The binder covered a patch of loop and helix on a barstar (barnase inhibitor) domain-containing protein from Actinomycetes. At one side of this surface a loop presented a tryptophan, a helix bearing several aspartates ran through the middle, and a second loop offered backbone groups and an isoleucine. A helical minibinder of 79 residues was varied against this site, and each variant was compared with the parent sequence, meaning the best design up to that point. All structures, and all gains, losses and unchanged outcomes, were estimated by computation rather than measured.

The target sequence was: MTDSALVVDLRGRRIETLDGFWDAVTGPCGLPAWFGRNLDAWSDTIDGRGISAVVDRHPTLAVHVDRTGLFAGDRRDARALAATFDGVRNRLFVHPVRVRRHP

The starting binder sequence was: RRRDERDYRRLSEDQFIRVFARHLGETEDYVRDYFDRYVRRLGGDRDPEVRERIARRLLRNTSPEYRDRVLDEFDELLN

Backbone model:
Amino acid sequence: MTDSALVVDLRGRRIETLDGFWDAVTGPCGLPAWFGRNLDAWSDTIDGRGISAVVDRHPTLAVHVDRTGLFAGDRRDARALAATFDGVRNRLFVHPVRVRRHP
Amino acid sequence: RRRDERDYRRLSEDQFIRVFARHLGETEDYVRDYFDRYVRRLGGDRDPEVRERIARRLLRNTSPEYRDRVLDEFDELLN
Repeated sequence: MTDSALVVDLRGRRIETLDGFWDAVTGPCGLPAWFGRNLDAWSDTIDGRGISAVVDRHPTLAVHVDRTGLFAGDRRDARALAATFDGVRNRLFVHPVRVRRHP
Repeated sequence: RRRDERDYRRLSEDQFIRVFARHLGETEDYVRDYFDRYVRRLGGDRDPEVRERIARRLLRNTSPEYRDRVLDEFDELLN
């Protein structure tokens, strides 16, 4: 058991859909080839555990994304995804994107 | 009948485990551990309804291609 959080930093990556989110986390979270690519499968992986040895090695999970694409605005899919994170063991951080001021 | 409405309660826990392991490319111990964890969460009962519920949860967590292979063998075992 690793004693540190699994940190999945997706900042700088534009994620438009839930499918894009699954693509982004597959490698860092060691998701199996049969991973269901749905919210129940994700919740089972990060909360239920027993699916990914990569996730299971860490006591906690922190996922970092930019407030772009899927995470911009108030989309139903983004709210549903956020709801799979309990905020204690599994945390999702949605970072404001700096508005670049330029002449 | 729709596949998600079929009654798989006649399959044993060992049959569920073997079929999942075969088609997901996982060991039987891996799948058994999944079932054991969920049995514990559901209060420890291993009733046919409980094991079917666990199997259906794993099916929902499984992509369509793999899920169809598993369901095909479940159906074969019931015939």

In the starting model, the target's Trp34 was surrounded by binder residues Leu24 from the first helix, Tyr30 from the second, Leu58 from the third and Tyr66 from the fourth, together with the loop residues Glu26 and Thr62. The target's Asp44 formed hydrogen bonds with binder Tyr34 and Asn61 and a salt bridge with binder Arg57. The binder's main chain at Arg60, Asn61 and Ser63 was hydrogen-bonded to the target's Asn38, Gly36 and Trp34, respectively.

With E26I in place, the binder was predicted to bind the target less well than the parent sequence. Glu26, in the loop after the binder's first helix, had both rested against the target's Trp34 and formed a hydrogen bond with it. Isoleucine preserved the packing, but its side chain had no polar group to offer. Binder Tyr30 and Leu58 also lost contact with the tryptophan, although Leu24 and Ser63 made new contacts with it and Asn61 reached the target's Asp40. The missing hydrogen bond, the rearranged packing or both may have been responsible, and Glu26 was retained.

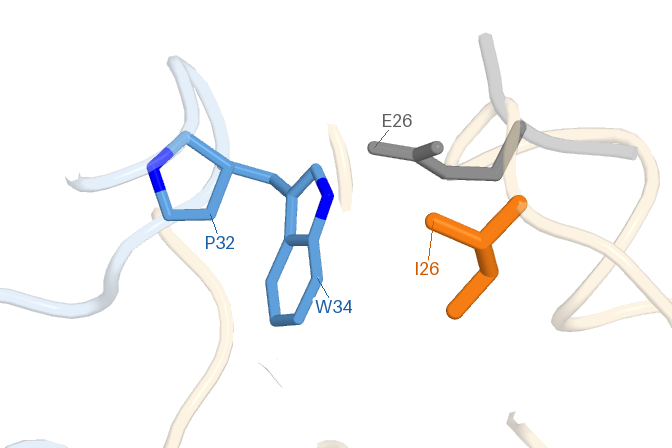
The E26I mutation beside target Pro32 and Trp34, with the old side chain in gray, the new one in orange and the target's residues in blue. Here and below, any dashes link polar atoms that lie close in one sampled model; some don't hold up in repeat predictions, and the text doesn't count them.

The binder bearing Y66M was also expected to hold the target more weakly than the parent sequence. Tyr66, in the binder's fourth helix, had lain against the target's Ala33 and Trp34, whereas methionine only grazed Trp34. A broad, rigid ring probably covered this stretch of loop better than a narrow, flexible chain could, and the tyrosine was kept.

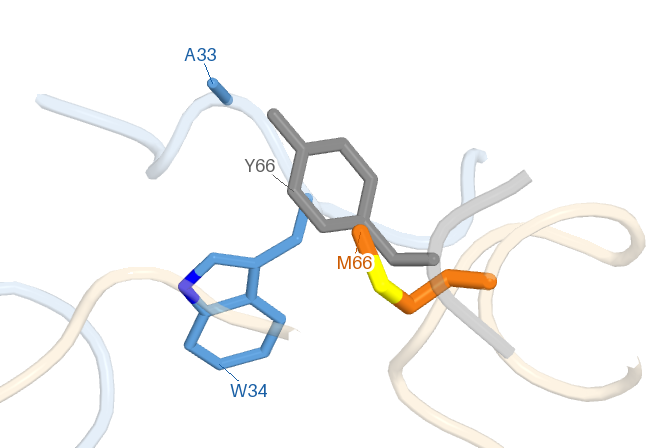
The Y66M mutation with target Ala33 and Trp34.

When the binder was changed by Y30I, its predicted binding weakened. From the second helix, binder Tyr30 had packed against the target's Trp34 and formed hydrogen bonds to the backbone of target Gly50 and Ile51, thereby spanning both loops of the site. The shorter isoleucine made only marginal contact with Gly50, which suggested that it lacked the necessary reach. A new contact between binder Asn61 and target Asp40 did not appear to compensate, and the variant was set aside.

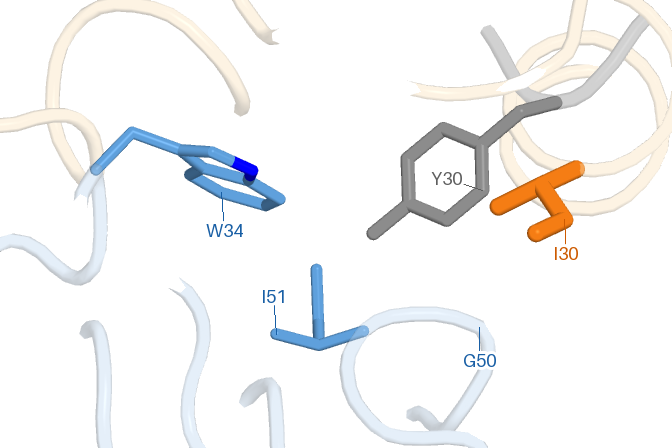
The Y30I mutation with target Trp34, Gly50 and Ile51.

The Y38F variant was computed to bind less tightly than the parent sequence and was not carried forward. Tyr38, farther along the binder's second helix, had only brushed the target's Asp44, and phenylalanine made no consistent contact with the target. Because the mutation removed just a hydroxyl group, a polar tip may have been useful near this carboxylate, although so faint an initial contact offered limited support for that reading.

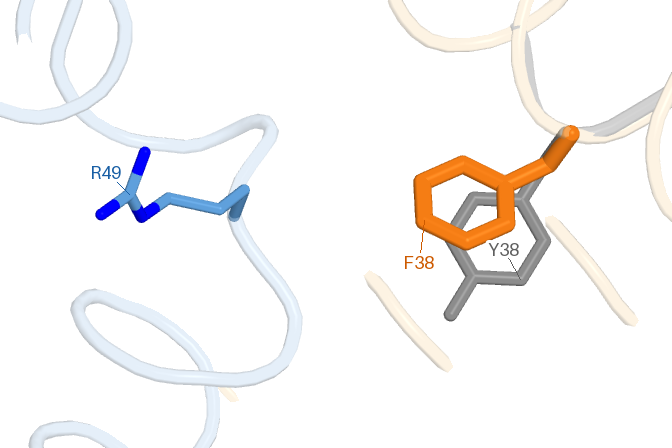
The Y38F mutation near target Arg49, with the parent binder superimposed on the variant's pose.

For predicted binding to the target, L24Y was strongly detrimental. Leucine and tyrosine at this position in the binder's first helix both lay against the target's Trp34, but the neighbouring binder residue Glu26 no longer packed against the tryptophan in the variant. That change hardly accounted for so large a decline. One possibility was that the aromatic ring crowded the side chains gathered around Trp34. Leu24 remained in the parent sequence.

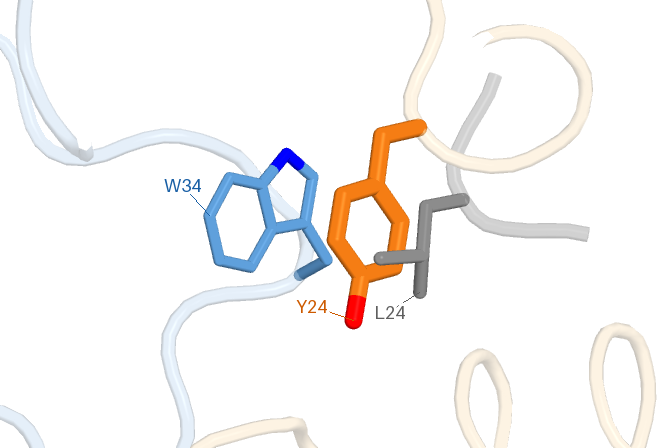
The L24Y mutation with target Trp34.

Variant Y34K behaved in the predictions as a severely compromised binder and was rejected. The binder's Tyr34, in the second helix, had formed a hydrogen bond with target Asp44 while its ring lay against both Asp44 and Ile51. With lysine, the complex could not be modelled in a reliable arrangement, so no new contacts could be assigned. Although a positive charge can complement an aspartate, lysine presumably could not replace a side chain that combined a flat nonpolar face with a firmly positioned hydroxyl.

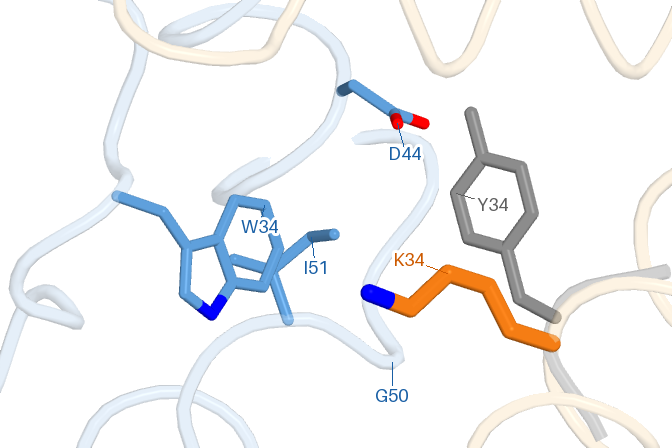
The Y34K variant superimposed on the earlier design's pose, with target Trp34, Asp44, Gly50 and Ile51.

With N61W in place, modelled binding was far poorer than that of the parent sequence. Asn61, at the end of the binder's third helix, had sat against the target's Ala41 and Asp44, forming a hydrogen bond to Asp44 and a main-chain hydrogen bond to target Gly36. The placement of the tryptophan variant on the target was too uncertain to interpret. An indole was probably too bulky for a position where the two backbones approached so closely, and the asparagine stayed.

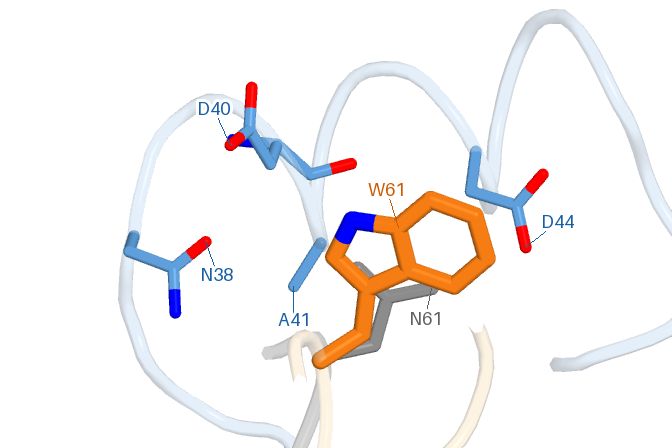
The N61W mutation with target Asn38, Asp40, Ala41 and Asp44.

The binder bearing S63G was predicted to hold the target better than the parent sequence. Ser63, in the loop between the binder's third and fourth helices, had formed a main-chain hydrogen bond with the backbone of target Trp34, and glycine preserved it. Binder Glu26 ceased to pack against that tryptophan, so the contacts did not explain the gain. Glycine tolerates backbone angles that are unfavorable for other residues and may have let the loop make the same bond with less strain. S63G was incorporated into the parent sequence.

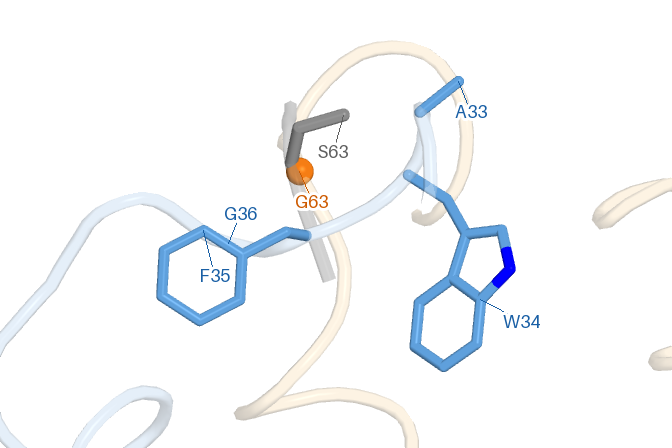
The S63G mutation with target Ala33, Trp34, Phe35 and Gly36.

When L58W was added to this new parent, the computed binding became much weaker. Like the leucine it replaced in the binder's third helix, tryptophan packed against the target's Trp34. However, binder Tyr34 shifted from target Ile51 to Gly50, and binder Tyr38 gained a hydrogen bond to the backbone of target Arg49. These changes suggested that the larger ring had displaced the adjacent second helix from a better position. The mutation was discarded.

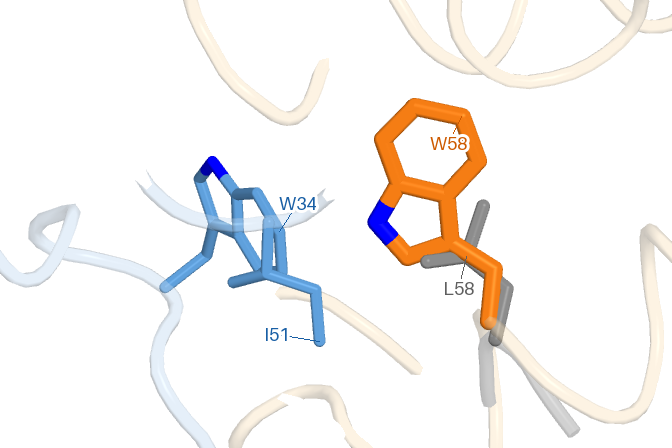
The L58W mutation with target Trp34 and Ile51.

The Y30I variant, now made in the presence of S63G, was predicted to bind far less tightly than the parent sequence. Here binder Tyr30 had contacted the target's Trp34 and formed a hydrogen bond to the backbone of Ile51. Isoleucine sustained no contact with the target, and binder Arg41 also lost its packing against target Gly48. The mutation was thus unfavorable in both backgrounds, consistent with a short, branched side chain failing to bridge the gap, and it was again dropped.

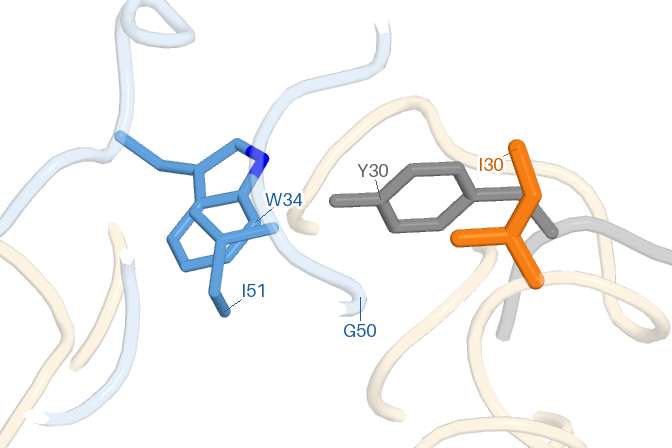
The Y30I mutation in the S63G background, with target Trp34, Gly50 and Ile51.

For modelled binding, N61F was detrimental. Phenylalanine kept the main-chain hydrogen bond to the target's Gly36 and lay against its Asp40, Ala41 and Asp44. It gave up the hydrogen bond to Asp44, as well as the contact that binder Asn61 made with target Ile51 in this parent. A large nonpolar ring probably fitted poorly in a confined space flanked by carboxylates, and the parent sequence was left unchanged.

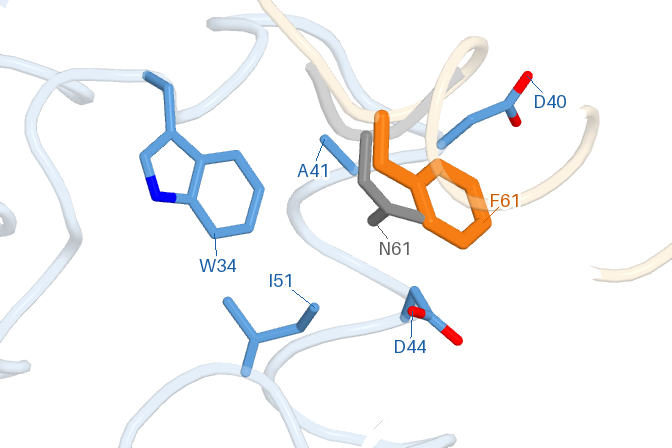
The N61F mutation with target Trp34, Asp40, Ala41, Asp44 and Ile51.

Variant L58I emerged from the calculations as a much poorer binder and was not kept. Binder Leu58 had packed against the target's Trp34, but its isomer made no lasting contact with the target. The binder's second helix was affected too, as Tyr30 lost its packing against Trp34 and Arg37 its packing against target Gly50. Isoleucine branches closer to the backbone and is less favorable in helices. Together with L58W, this result implied that the position depended on the particular shape of leucine as well as on its hydrophobicity.

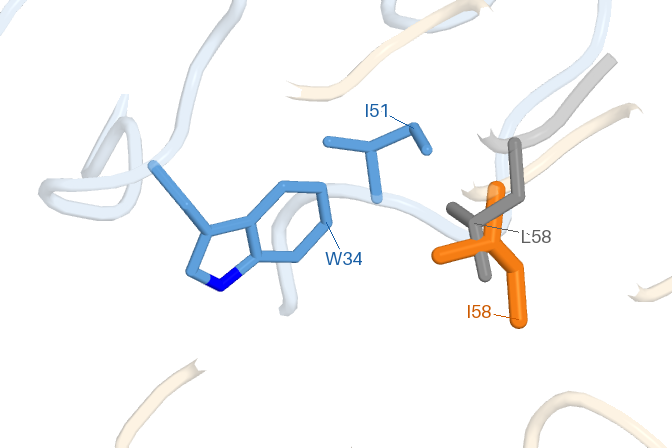
The L58I mutation with target Trp34 and Ile51.

With N61Q in place, the binder was expected to bind less well than the parent sequence. Glutamine reproduced most of the interactions of binder Asn61, including the hydrogen bonds to target Gly36 and Asp44 and the packing against Ala41 and Asp44, but lost the contact with target Ile51. Since the amide chemistry was conserved, the additional length was the likelier cause, in keeping with the results for the larger aromatic residues. The variant was not adopted.

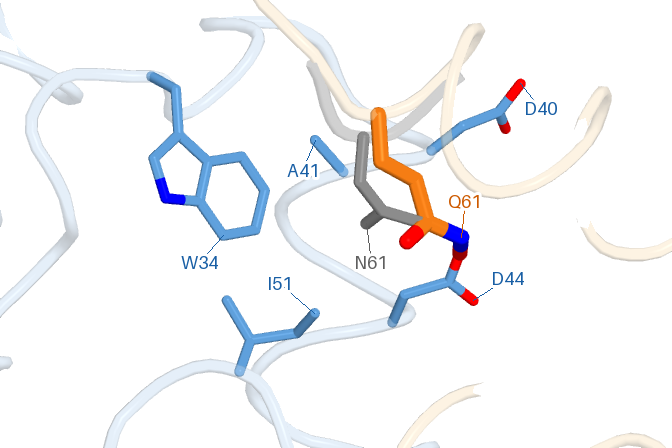
The N61Q mutation with target Trp34, Asp40, Ala41, Asp44 and Ile51.

The binder bearing L24F was computed to hold the target far more weakly than the parent sequence. Phenylalanine still met the target's Trp34, as leucine had, but binder Thr62 lost its contact with that residue. As with L24Y, the visible change was small relative to the penalty. Each aromatic replacement had detached another binder residue's packing from the tryptophan, which pointed to the bulk of the ring as the shared difficulty. Leu24 was again retained.

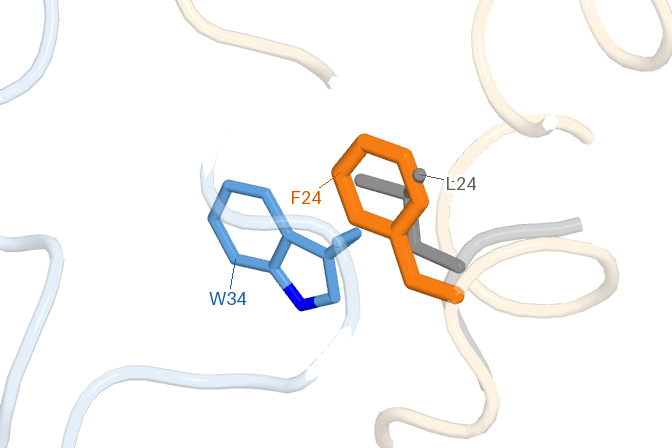
The L24F mutation with target Trp34.

When the binder was changed by N61A, it was predicted to bind about as strongly as before. Alanine kept the main-chain hydrogen bond to target Gly36 and the packing against Ala41, but relinquished the asparagine's contacts with target Asp44 and Ile51. Relative to the model of this parent, binder Tyr34 gained packing and a hydrogen bond with Asp44, and binder Glu26 regained its packing against Trp34, which may have offset the loss. Small size therefore seemed to matter more at position 61 than the amide did. With no clear advantage to alanine, Asn61 was kept.

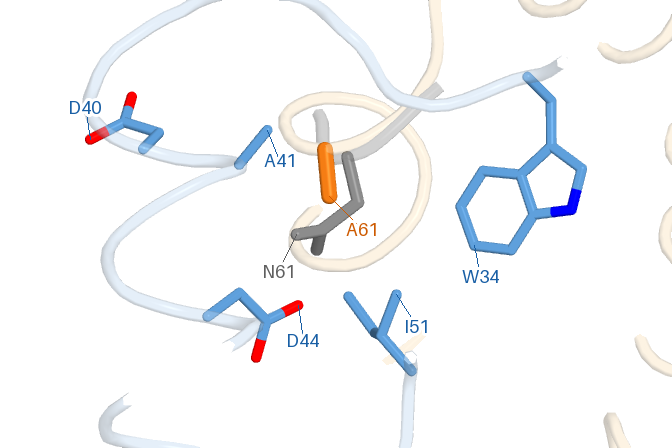
The N61A mutation with target Trp34, Asp40, Ala41, Asp44 and Ile51.

The Y30F variant was modelled as binding more tightly than the parent sequence. Removing the hydroxyl from binder Tyr30 eliminated its hydrogen bond to the backbone of target Ile51, but the ring stayed against Trp34 and now packed against Ile51 as well. Elsewhere, binder Glu26 gained packing against Trp34, while binder Tyr34 and Arg37 gained hydrogen bonds to target Asp44 and the backbone of target Arg49, respectively. Read alongside Y30I, this suggested that the ring was the useful feature and that it settled better between the nonpolar side chains without its hydroxyl. The parent sequence became S63G+Y30F.

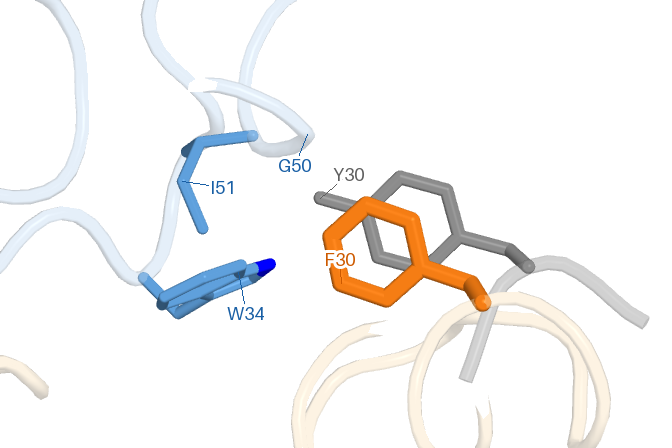
The Y30F mutation with target Trp34, Gly50 and Ile51.

For predicted binding to the target, Y38R was beneficial, and it was carried forward. In this parent, binder Tyr38 had formed a hydrogen bond with target Asp44. Arginine made a salt bridge with that residue, packed against target Gly48 and formed hydrogen bonds to the target backbone at Asp44, Gly48 and Arg49. Binder Arg41 also gained a salt bridge with target Asp47 and binder Arg57 packed against Asp44, although Arg37 lost its bond to the Arg49 backbone. A long cationic side chain rich in hydrogen-bond donors plausibly suited this cluster of carboxylate and carbonyl oxygens, an interpretation that also fitted the decline with the nonpolar Y38F.

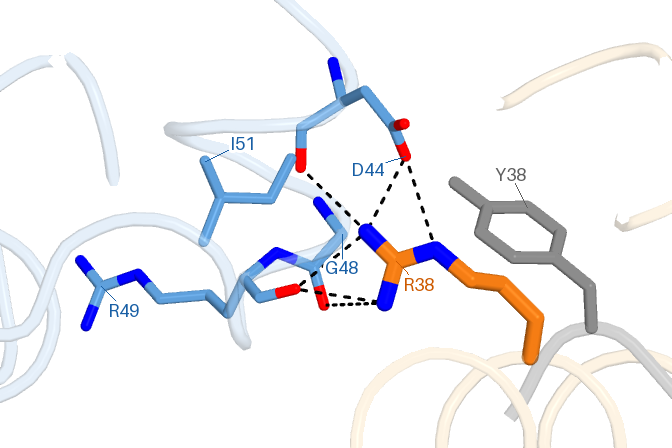
The Y38R mutation with target Asp44, Gly48, Arg49 and Ile51.

The best design of the series was Y30F+Y38R+S63G. Its predicted binding was far better than that of the starting binder, and its interface was modelled with confidence.

Its sequence was: RRRDERDYRRLSEDQFIRVFARHLGETEDFVRDYFDRRVRRLGGDRDPEVRERIARRLLRNTGPEYRDRVLDEFDELLN

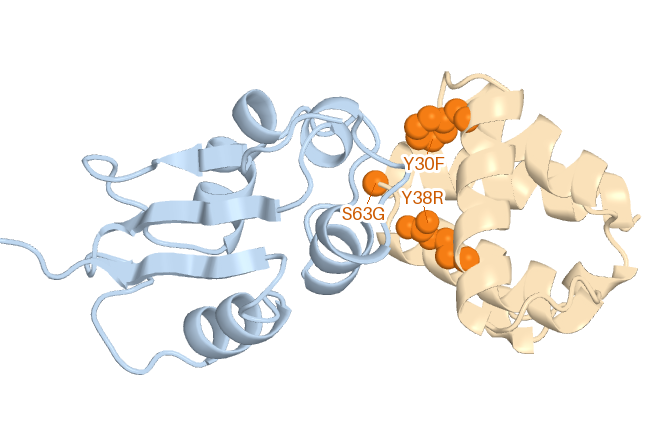
The whole final complex, with the target in pale blue, the binder in pale orange and the side chains that differ from the start (Y30F+Y38R+S63G) as orange spheres.

Taken together, the predictions favored a closely fitted enclosure around the target's Trp34. On the binder, this meant leucine at positions 24 and 58, glutamate rather than isoleucine at 26, tyrosine rather than methionine at 66, and an aromatic ring at 30, preferably phenylalanine, that also reached target Ile51. Around the target's Asp44 and the adjoining loop, they favored hydrogen-bond donors and positive charge, supplied by binder Tyr34 and Arg38. The binder's Arg41, Arg57 and Arg60 formed further salt bridges with the target's aspartates in the final model, although these positions were not varied. Where the two backbones met, the predictions preferred a small residue at binder position 61, either asparagine or alanine, and glycine at 63. They argued against aromatic residues at 24, tryptophan or isoleucine at 58, isoleucine at 30, lysine at 34, phenylalanine at 38, and side chains larger than asparagine at 61.